# Side-chain edits in a minibinder against UPF0102 protein EPN81_02375

A tryptophan at the very end of the target chain marked this site on UPF0102 protein EPN81_02375, from the Patescibacteria group. The site also took in a helix, a strand and nearby loops, and the binder was a helical protein of 76 residues.

Target: MDDRRRFGNAGEQLAAEFLQSQGLRVIERQYKKTFGEIDLICQDGDEVVFVEVKSRSTFAFGYPEDSVTPQKIRHILRVAQGYLLETKQAHLPWRIDVLAIEFQEAPPKITHIKNIDIPERFW

Starting binder: SREEKIRRNLLKMAFTVGLLPPQSIQQILEAKEKIEKQDLSEEEKLELILEAAKKQVKQNPEDIQKNFERLKKANQ

Modelled complex:
Amino acid sequence: MDDRRRFGNAGEQLAAEFLQSQGLRVIERQYKKTFGEIDLICQDGDEVVFVEVKSRSTFAFGYPEDSVTPQKIRHILRVAQGYLLETKQAHLPWRIDVLAIEFQEAPPKITHIKNIDIPERFW
Amino acid sequence: SREEKIRRNLLKMAFTVGLLPPQSIQQILEAKEKIEKQDLSEEEKLELILEAAKKQVKQNPEDIQKNFERLKKANQ
């Protein structure tokens, strides 16, 4: 918990700053429900954006399977749907983004994967 | 493409539409049937169907929330 919290917070802060520089408004951080957790919730105009922040190693010449696990996708979907219902935004467009951060570079390299595809079986 | 974006938005709404009261779901289905008969492009038809679904969701937030809570409770 303690070491994960320290490193995770630094990455999430960098992610929040990057997203703000891209014109998104950060609404929530570390949004937790019994169904799971979402690292960042943002607004991009009328679109609600749920962001998963990941550390990315340079050893992996990136295969898509290294992005977000099926279990993580299910948890994000559950929390996202609950958030949209709770805030009465279920009629608005929304998406899930992944921010991959490579800390071995200075400044850290950020890859922003917008609107990840979600297999039909998760809906 | 724009059509693909509309289809993805419809898919994203499927869970929420399932939480609507039955009469609201029926109104979406009736609108869809009428739209499918019109001389419109596939993109235009999908956009109108999406707007019909959004309308019902926007108009029924309390019913949707109540049904969501009932669903969570039943799964415990």

Initially, the binder's first helix reached target Gln81, Trp94 and the terminal Trp123. Its third helix met target Ala90 and His91, and its fourth lay against target Phe35, Gly82, Leu85 and Lys88. All structures and outcomes here were computed predictions, not laboratory measurements. Each design was made from and compared with the current lead, beginning with the starting binder.

## Lys54Asn

Lys54Asn was disfavored by the calculation. The lysine, on binder helix 3, had only grazed target His91, and the variant could not be placed reliably on the target. So faint a contact did not explain the result.

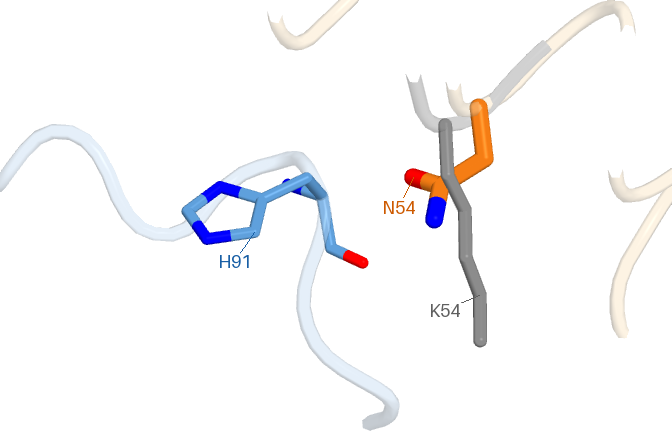
Lys54Asn near target His91, with the old side chain in gray, the new one in orange and the target in blue. The close-ups each come from a single predicted structure, whose polar contacts are dashed; some don't hold up in repeat predictions, and the text doesn't count them.

## Phe68Asp

Phe68Asp was predicted to be harmful. The ring, on binder helix 4, had covered target Gly82 and Leu85, whereas the variant had no dependable binding mode. A short, charged side chain probably suited this nonpolar patch poorly.

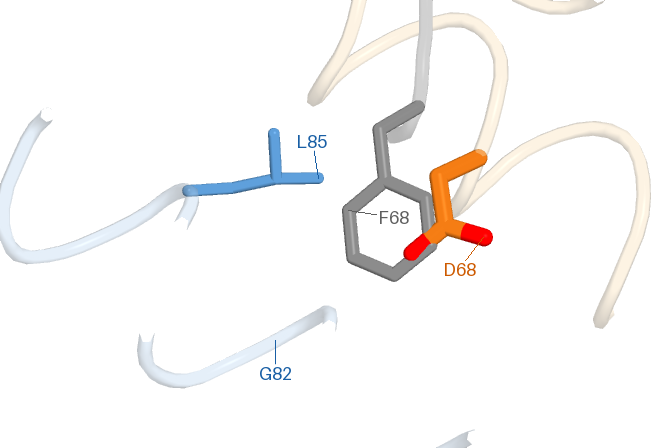
Phe68Asp beside target Gly82 and Leu85.

## Lys12Ile

Lys12Ile was expected to reduce affinity. From binder helix 1, lysine had rested against target Trp94 and Trp123 and hydrogen-bonded to Asn115 and the Trp94 backbone. The variant's placement was uncertain, plausibly because isoleucine lacked both the reach and the amino group.

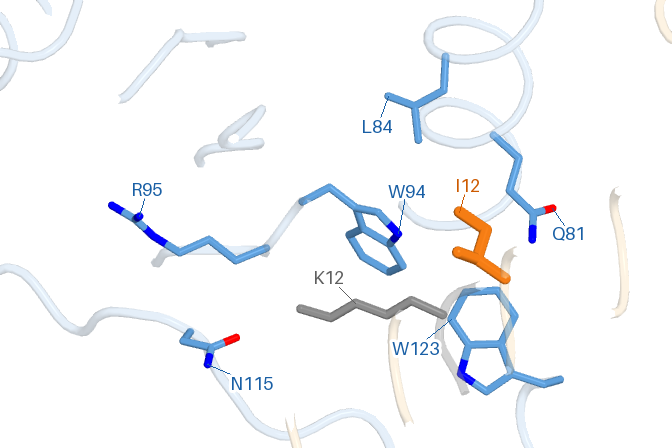
Lys12Ile among target residues including Trp94, Asn115 and Trp123.

## Ile64Tyr

The calculation disfavored Ile64Tyr. Isoleucine on binder helix 4 had leaned on target Leu85, and no convincing complex emerged with tyrosine. The larger, more polar side chain may have been hard to accommodate.

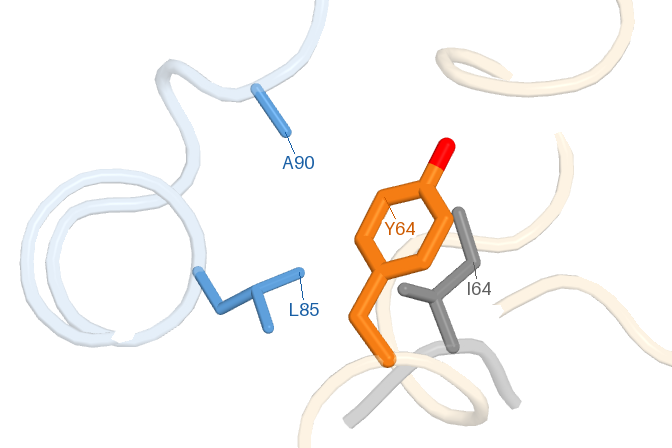
Ile64Tyr with target Leu85 and Ala90.

## Phe68Pro

Phe68Pro was predicted to be harmful, and it left the binder's position unresolved. Proline removed the ring that had covered target Gly82 and Leu85 and, lacking a backbone amide hydrogen, may also have distorted binder helix 4.

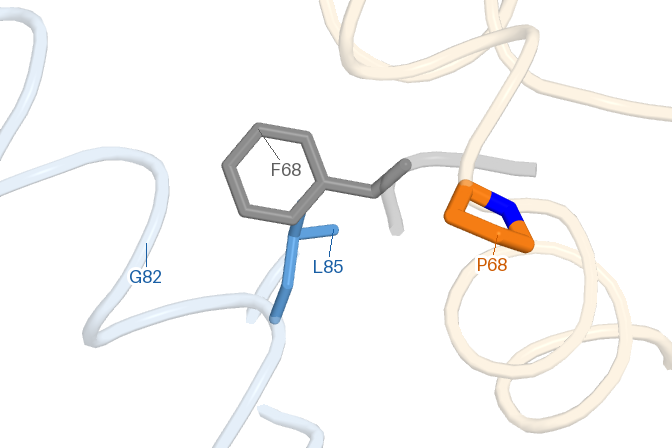
Phe68Pro overlaid on the earlier design's pose, with target Gly82 and Leu85.

## Gln27Lys/Lys58Glu

Reduced affinity was expected from Gln27Lys/Lys58Glu. Binder Gln27, on helix 2, had made no consistent target contact, while Lys58, on helix 3, had lain against target His91. The variant could not be positioned with confidence, and the effects of the two charge changes could not be separated.

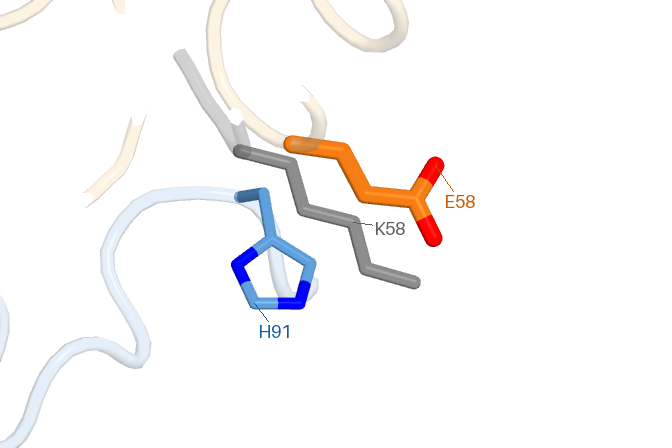
Lys58Glu next to target His91.

## Ile64Lys/Gln65Leu

Ile64Lys/Gln65Leu was disfavored by the calculation, so the starting binder remained the current lead. Binder Ile64 had contacted target Leu85, and Gln65 had only brushed target Leu85 and Glu86. No reliable arrangement emerged for the variant. A charge beside the target leucine was one possible cause, although neither edit was tested alone.

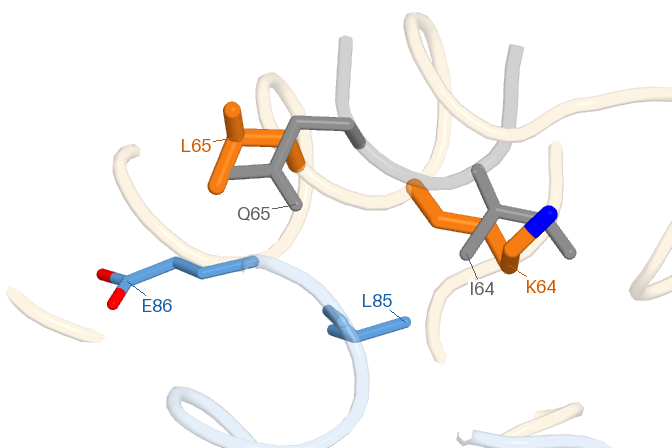
Ile64Lys/Gln65Leu with target Leu85 and Glu86.

## Thr16Phe

Thr16Phe was expected to enhance affinity greatly, and this design became the current lead. Threonine on binder helix 1 had scarcely reached target Leu85 and Ala90. Phenylalanine packed against both, as well as Gln81 and Leu84, while binder Met13 gained contact with target His91. The ring appeared to fill a largely nonpolar hollow that threonine had left open.

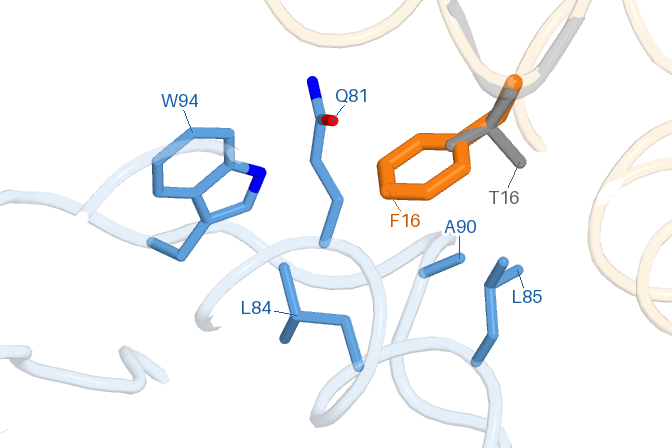
Thr16Phe amid target Gln81, Leu84, Leu85, Ala90 and Trp94.

## Lys72Ile

Lys72Ile was predicted to be helpful and was carried forward. Isoleucine on binder helix 4 kept the contact with target Phe35 and added Arg78. Binder Phe15 also reached target Arg78, and binder Phe68 reached target Gln81. Replacing a positive charge near the arginine with a nonpolar surface may have allowed closer packing.

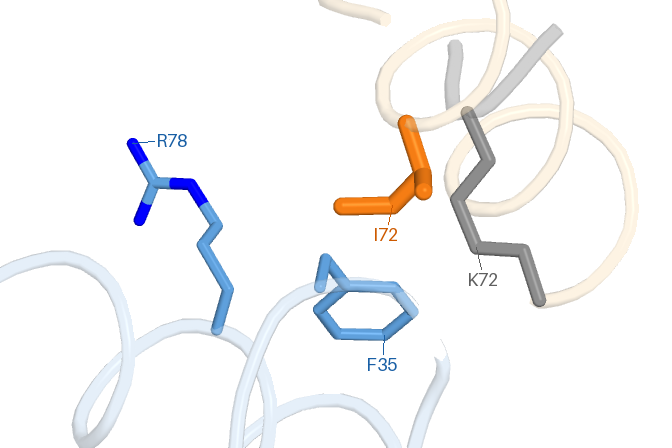
Lys72Ile beside target Phe35 and Arg78.

## Phe16Ile

The calculation strongly disfavored Phe16Ile. Isoleucine retained target Gln81 and Leu85 but lost Leu84 and Ala90, and binder Met13 parted from target His91. Hydrophobicity alone seemed insufficient, as the smaller, branched side chain spanned less of the hollow.

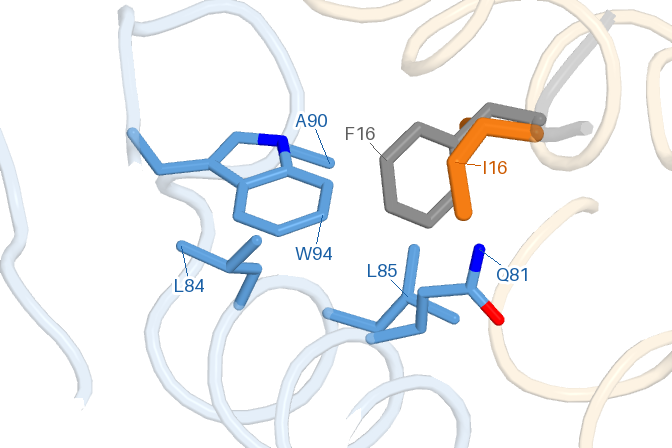
Phe16Ile with target Gln81, Leu84, Leu85, Ala90 and Trp94.

## Leu11Thr/Gln65Leu

Leu11Thr/Gln65Leu was favored by the calculation, and both edits entered the current lead. On binder helix 1, threonine kept leucine's contact with target Trp123 but gave up Glu120. On helix 4, Leu65 settled against target Leu85 and Glu86, which glutamine had only skimmed. That added packing offered a plausible explanation, but neither edit could be credited individually.

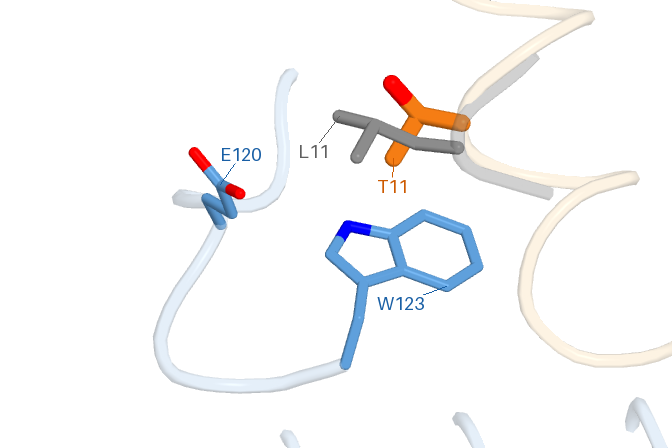
Leu11Thr near target Glu120 and Trp123.

## Phe68Met

Phe68Met was expected to reduce affinity. Methionine held target Gln81 and Leu85 but lost Arg78 and Gly82, and binder Glu69 came near the similarly charged target Glu86. Binder Lys12, Met13 and Phe16 lost their links to target Asn115, His91 and Leu84, respectively, suggesting that the ring had helped to seat the wider interface.

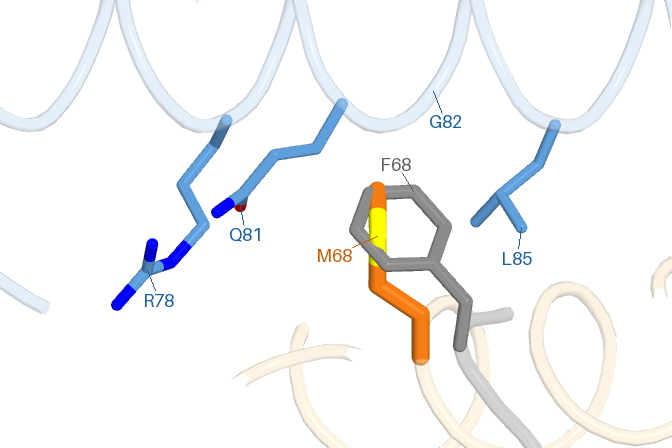
Phe68Met with target Arg78, Gln81, Gly82 and Leu85.

## Thr11Gly/Ile64Lys

Thr11Gly/Ile64Lys was predicted to be very harmful. Glycine kept little of threonine's contact with target Trp123, while lysine still lay against target Leu85. Binder Phe15 traded target Arg78 for Leu77 and a backbone hydrogen bond to Gln81, and binder Arg8 and Met13 lost packing with target Asp117 and His91, respectively. Glycine may have loosened helix 1, or lysine may have been costly to bury.

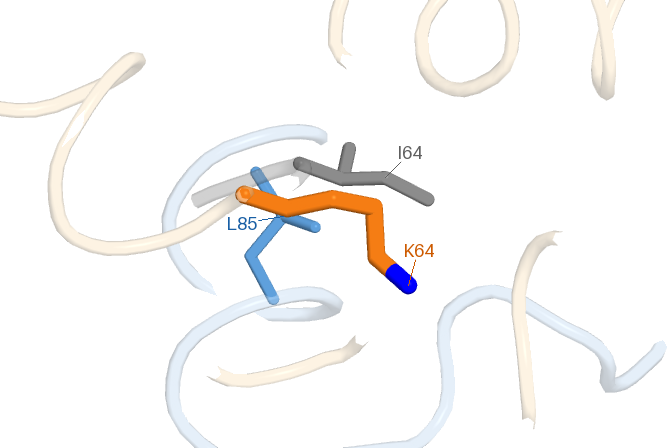
Ile64Lys beside target Leu85.

## Phe15Tyr

A large reduction in affinity was expected from Phe15Tyr. Tyrosine on binder helix 1 kept target Gln81, reached Ile118 and hydrogen-bonded to the Pro119 backbone. Binder Thr11 and Phe16 also gained target Glu120 and Trp94, respectively. However, binder positions 15 and 68 both lost target Arg78. Accommodating the hydroxyl may have cost packing that the new contacts could not replace.

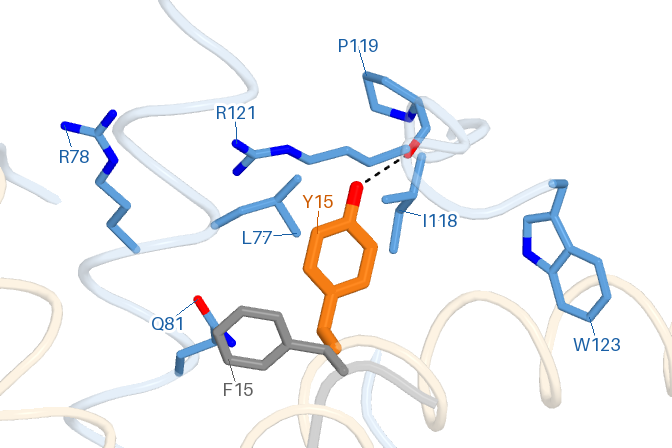
Phe15Tyr among target residues including Arg78, Gln81, Ile118 and Pro119.

## Met13His

Met13His was disfavored by the calculation. Histidine on binder helix 1 rested against target His91 just as methionine had, so the contacts offered no explanation.

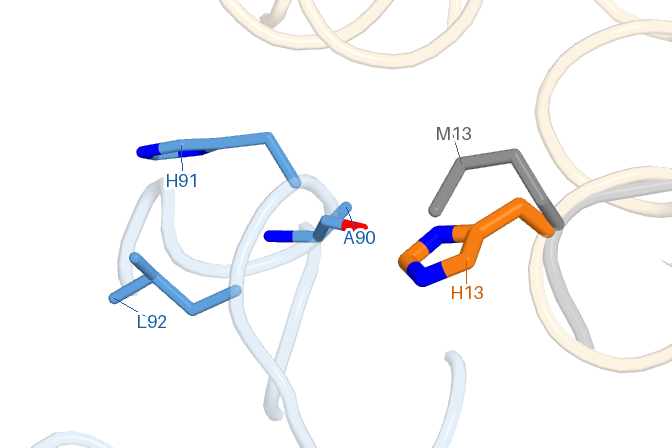
Met13His with target Ala90, His91 and Leu92.

## Phe16Tyr

Phe16Tyr was predicted to be highly harmful. Tyrosine kept target Gln81, Leu85 and Ala90 and hydrogen-bonded to the Gln81 backbone, but lost Leu84. Binder Lys12 lost its bond to target Asn115, and binder Phe15 left target Arg78. The hollow probably could not accept a hydroxyl without shifting helix 1.

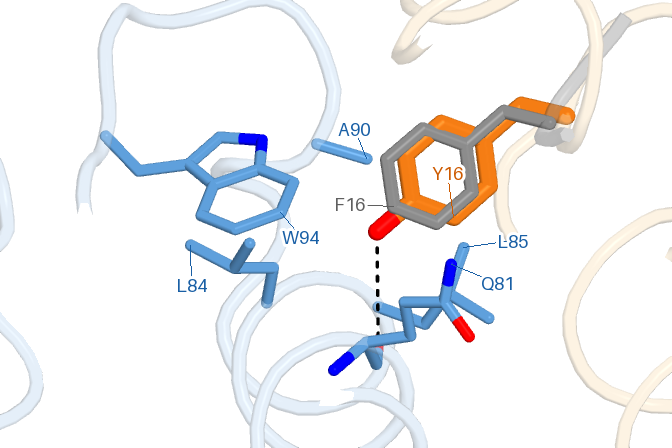
Phe16Tyr amid target Gln81, Leu84, Leu85, Ala90 and Trp94.

## Phe68Leu

The calculation disfavored Phe68Leu. Of the ring's target partners, leucine kept only Gln81. Binder Phe15 gained target Trp123, but binder Lys12, Phe16 and Val57 lost target Asn115, Leu84 and His91, respectively. Like methionine, leucine seemed unable to replace a flat ring over target Gly82.

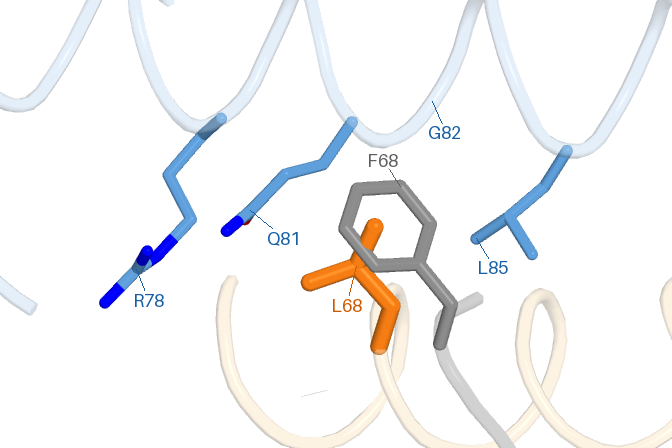
Phe68Leu beside target Arg78, Gln81, Gly82 and Leu85.

## Phe16Leu

Phe16Leu was expected to reduce affinity sharply. Leucine retained target Leu85 and Ala90 but not Gln81 or Leu84, and binder Met13 and Phe15 lost target His91 and Arg78, respectively. As with isoleucine, the hollow was probably underfilled.

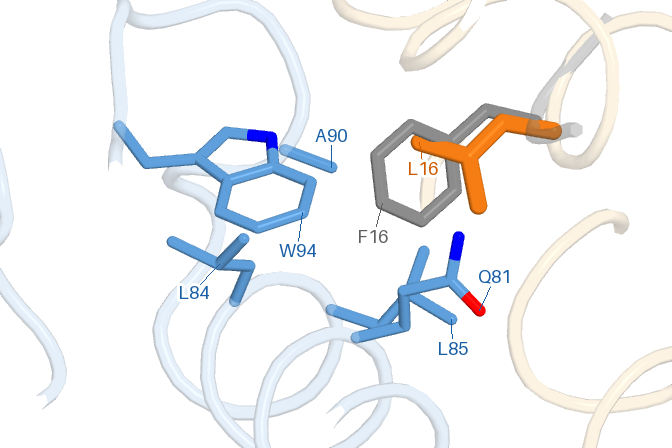
Phe16Leu with target Gln81, Leu84, Leu85, Ala90 and Trp94.

## Met13Lys

Met13Lys was predicted to be harmful. Lysine stayed against target His91 and added hydrogen bonds to the Ala90 and Leu92 backbones. Meanwhile, binder Arg8 lost its packing and salt bridge with target Asp117, and binder Phe15 lost target Arg78. Those losses may have outweighed the local gain.

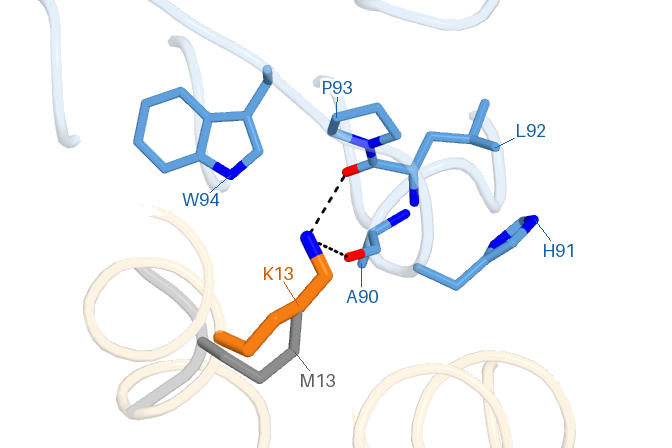
Met13Lys near target Ala90, His91, Leu92, Pro93 and Trp94.

## The best design and what the predictions favored

The best design carried Leu11Thr/Thr16Phe/Gln65Leu/Lys72Ile and was strongly favored by the calculation over the starting binder.

Final binder: SREEKIRRNLTKMAFFVGLLPPQSIQQILEAKEKIEKQDLSEEEKLELILEAAKKQVKQNPEDILKNFERLIKANQ

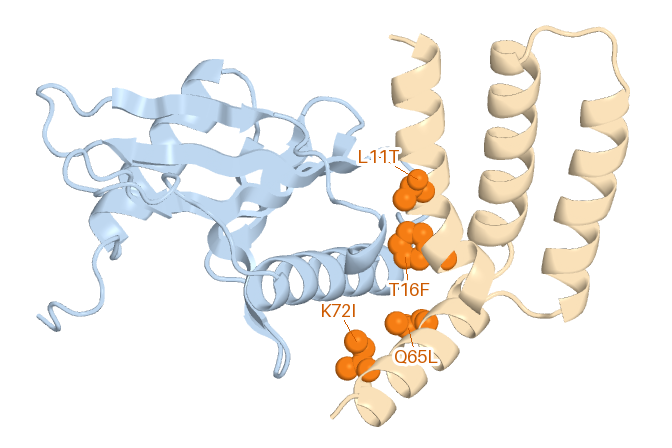
The final complex, with the target in pale blue, the binder in pale orange and side chains that differ from the start as orange spheres.

The predictions favored close nonpolar coverage of the target helix from Arg78 to Leu85, carried by phenylalanines at binder positions 15, 16 and 68. Phenylalanine was preferred to every alternative tried at these positions. Around the rings, the calculation favored aliphatic binder residues: Ile64 against target Leu85, Ile72 against target Phe35 and Arg78, and Leu65, whose support came only together with Thr11.

Polar contacts bordered this core. The predictions favored keeping the long, hydrogen-bonding binder Lys12 at target Trp94 and Asn115, and binder Met13 at target His91. Salt bridges from binder Arg8 and Glu62 to target Asp117 and Lys88 were modelled but never tested directly.

The changes to avoid, by these predictions, were smaller side chains at binder positions 16 and 68, tyrosine at 15, 16 or 64, and aspartate or proline at 68. Lysine at 64 was also suspect, though tested only in paired edits. Additional hydrogen bonds were not favored when existing packing was lost with them.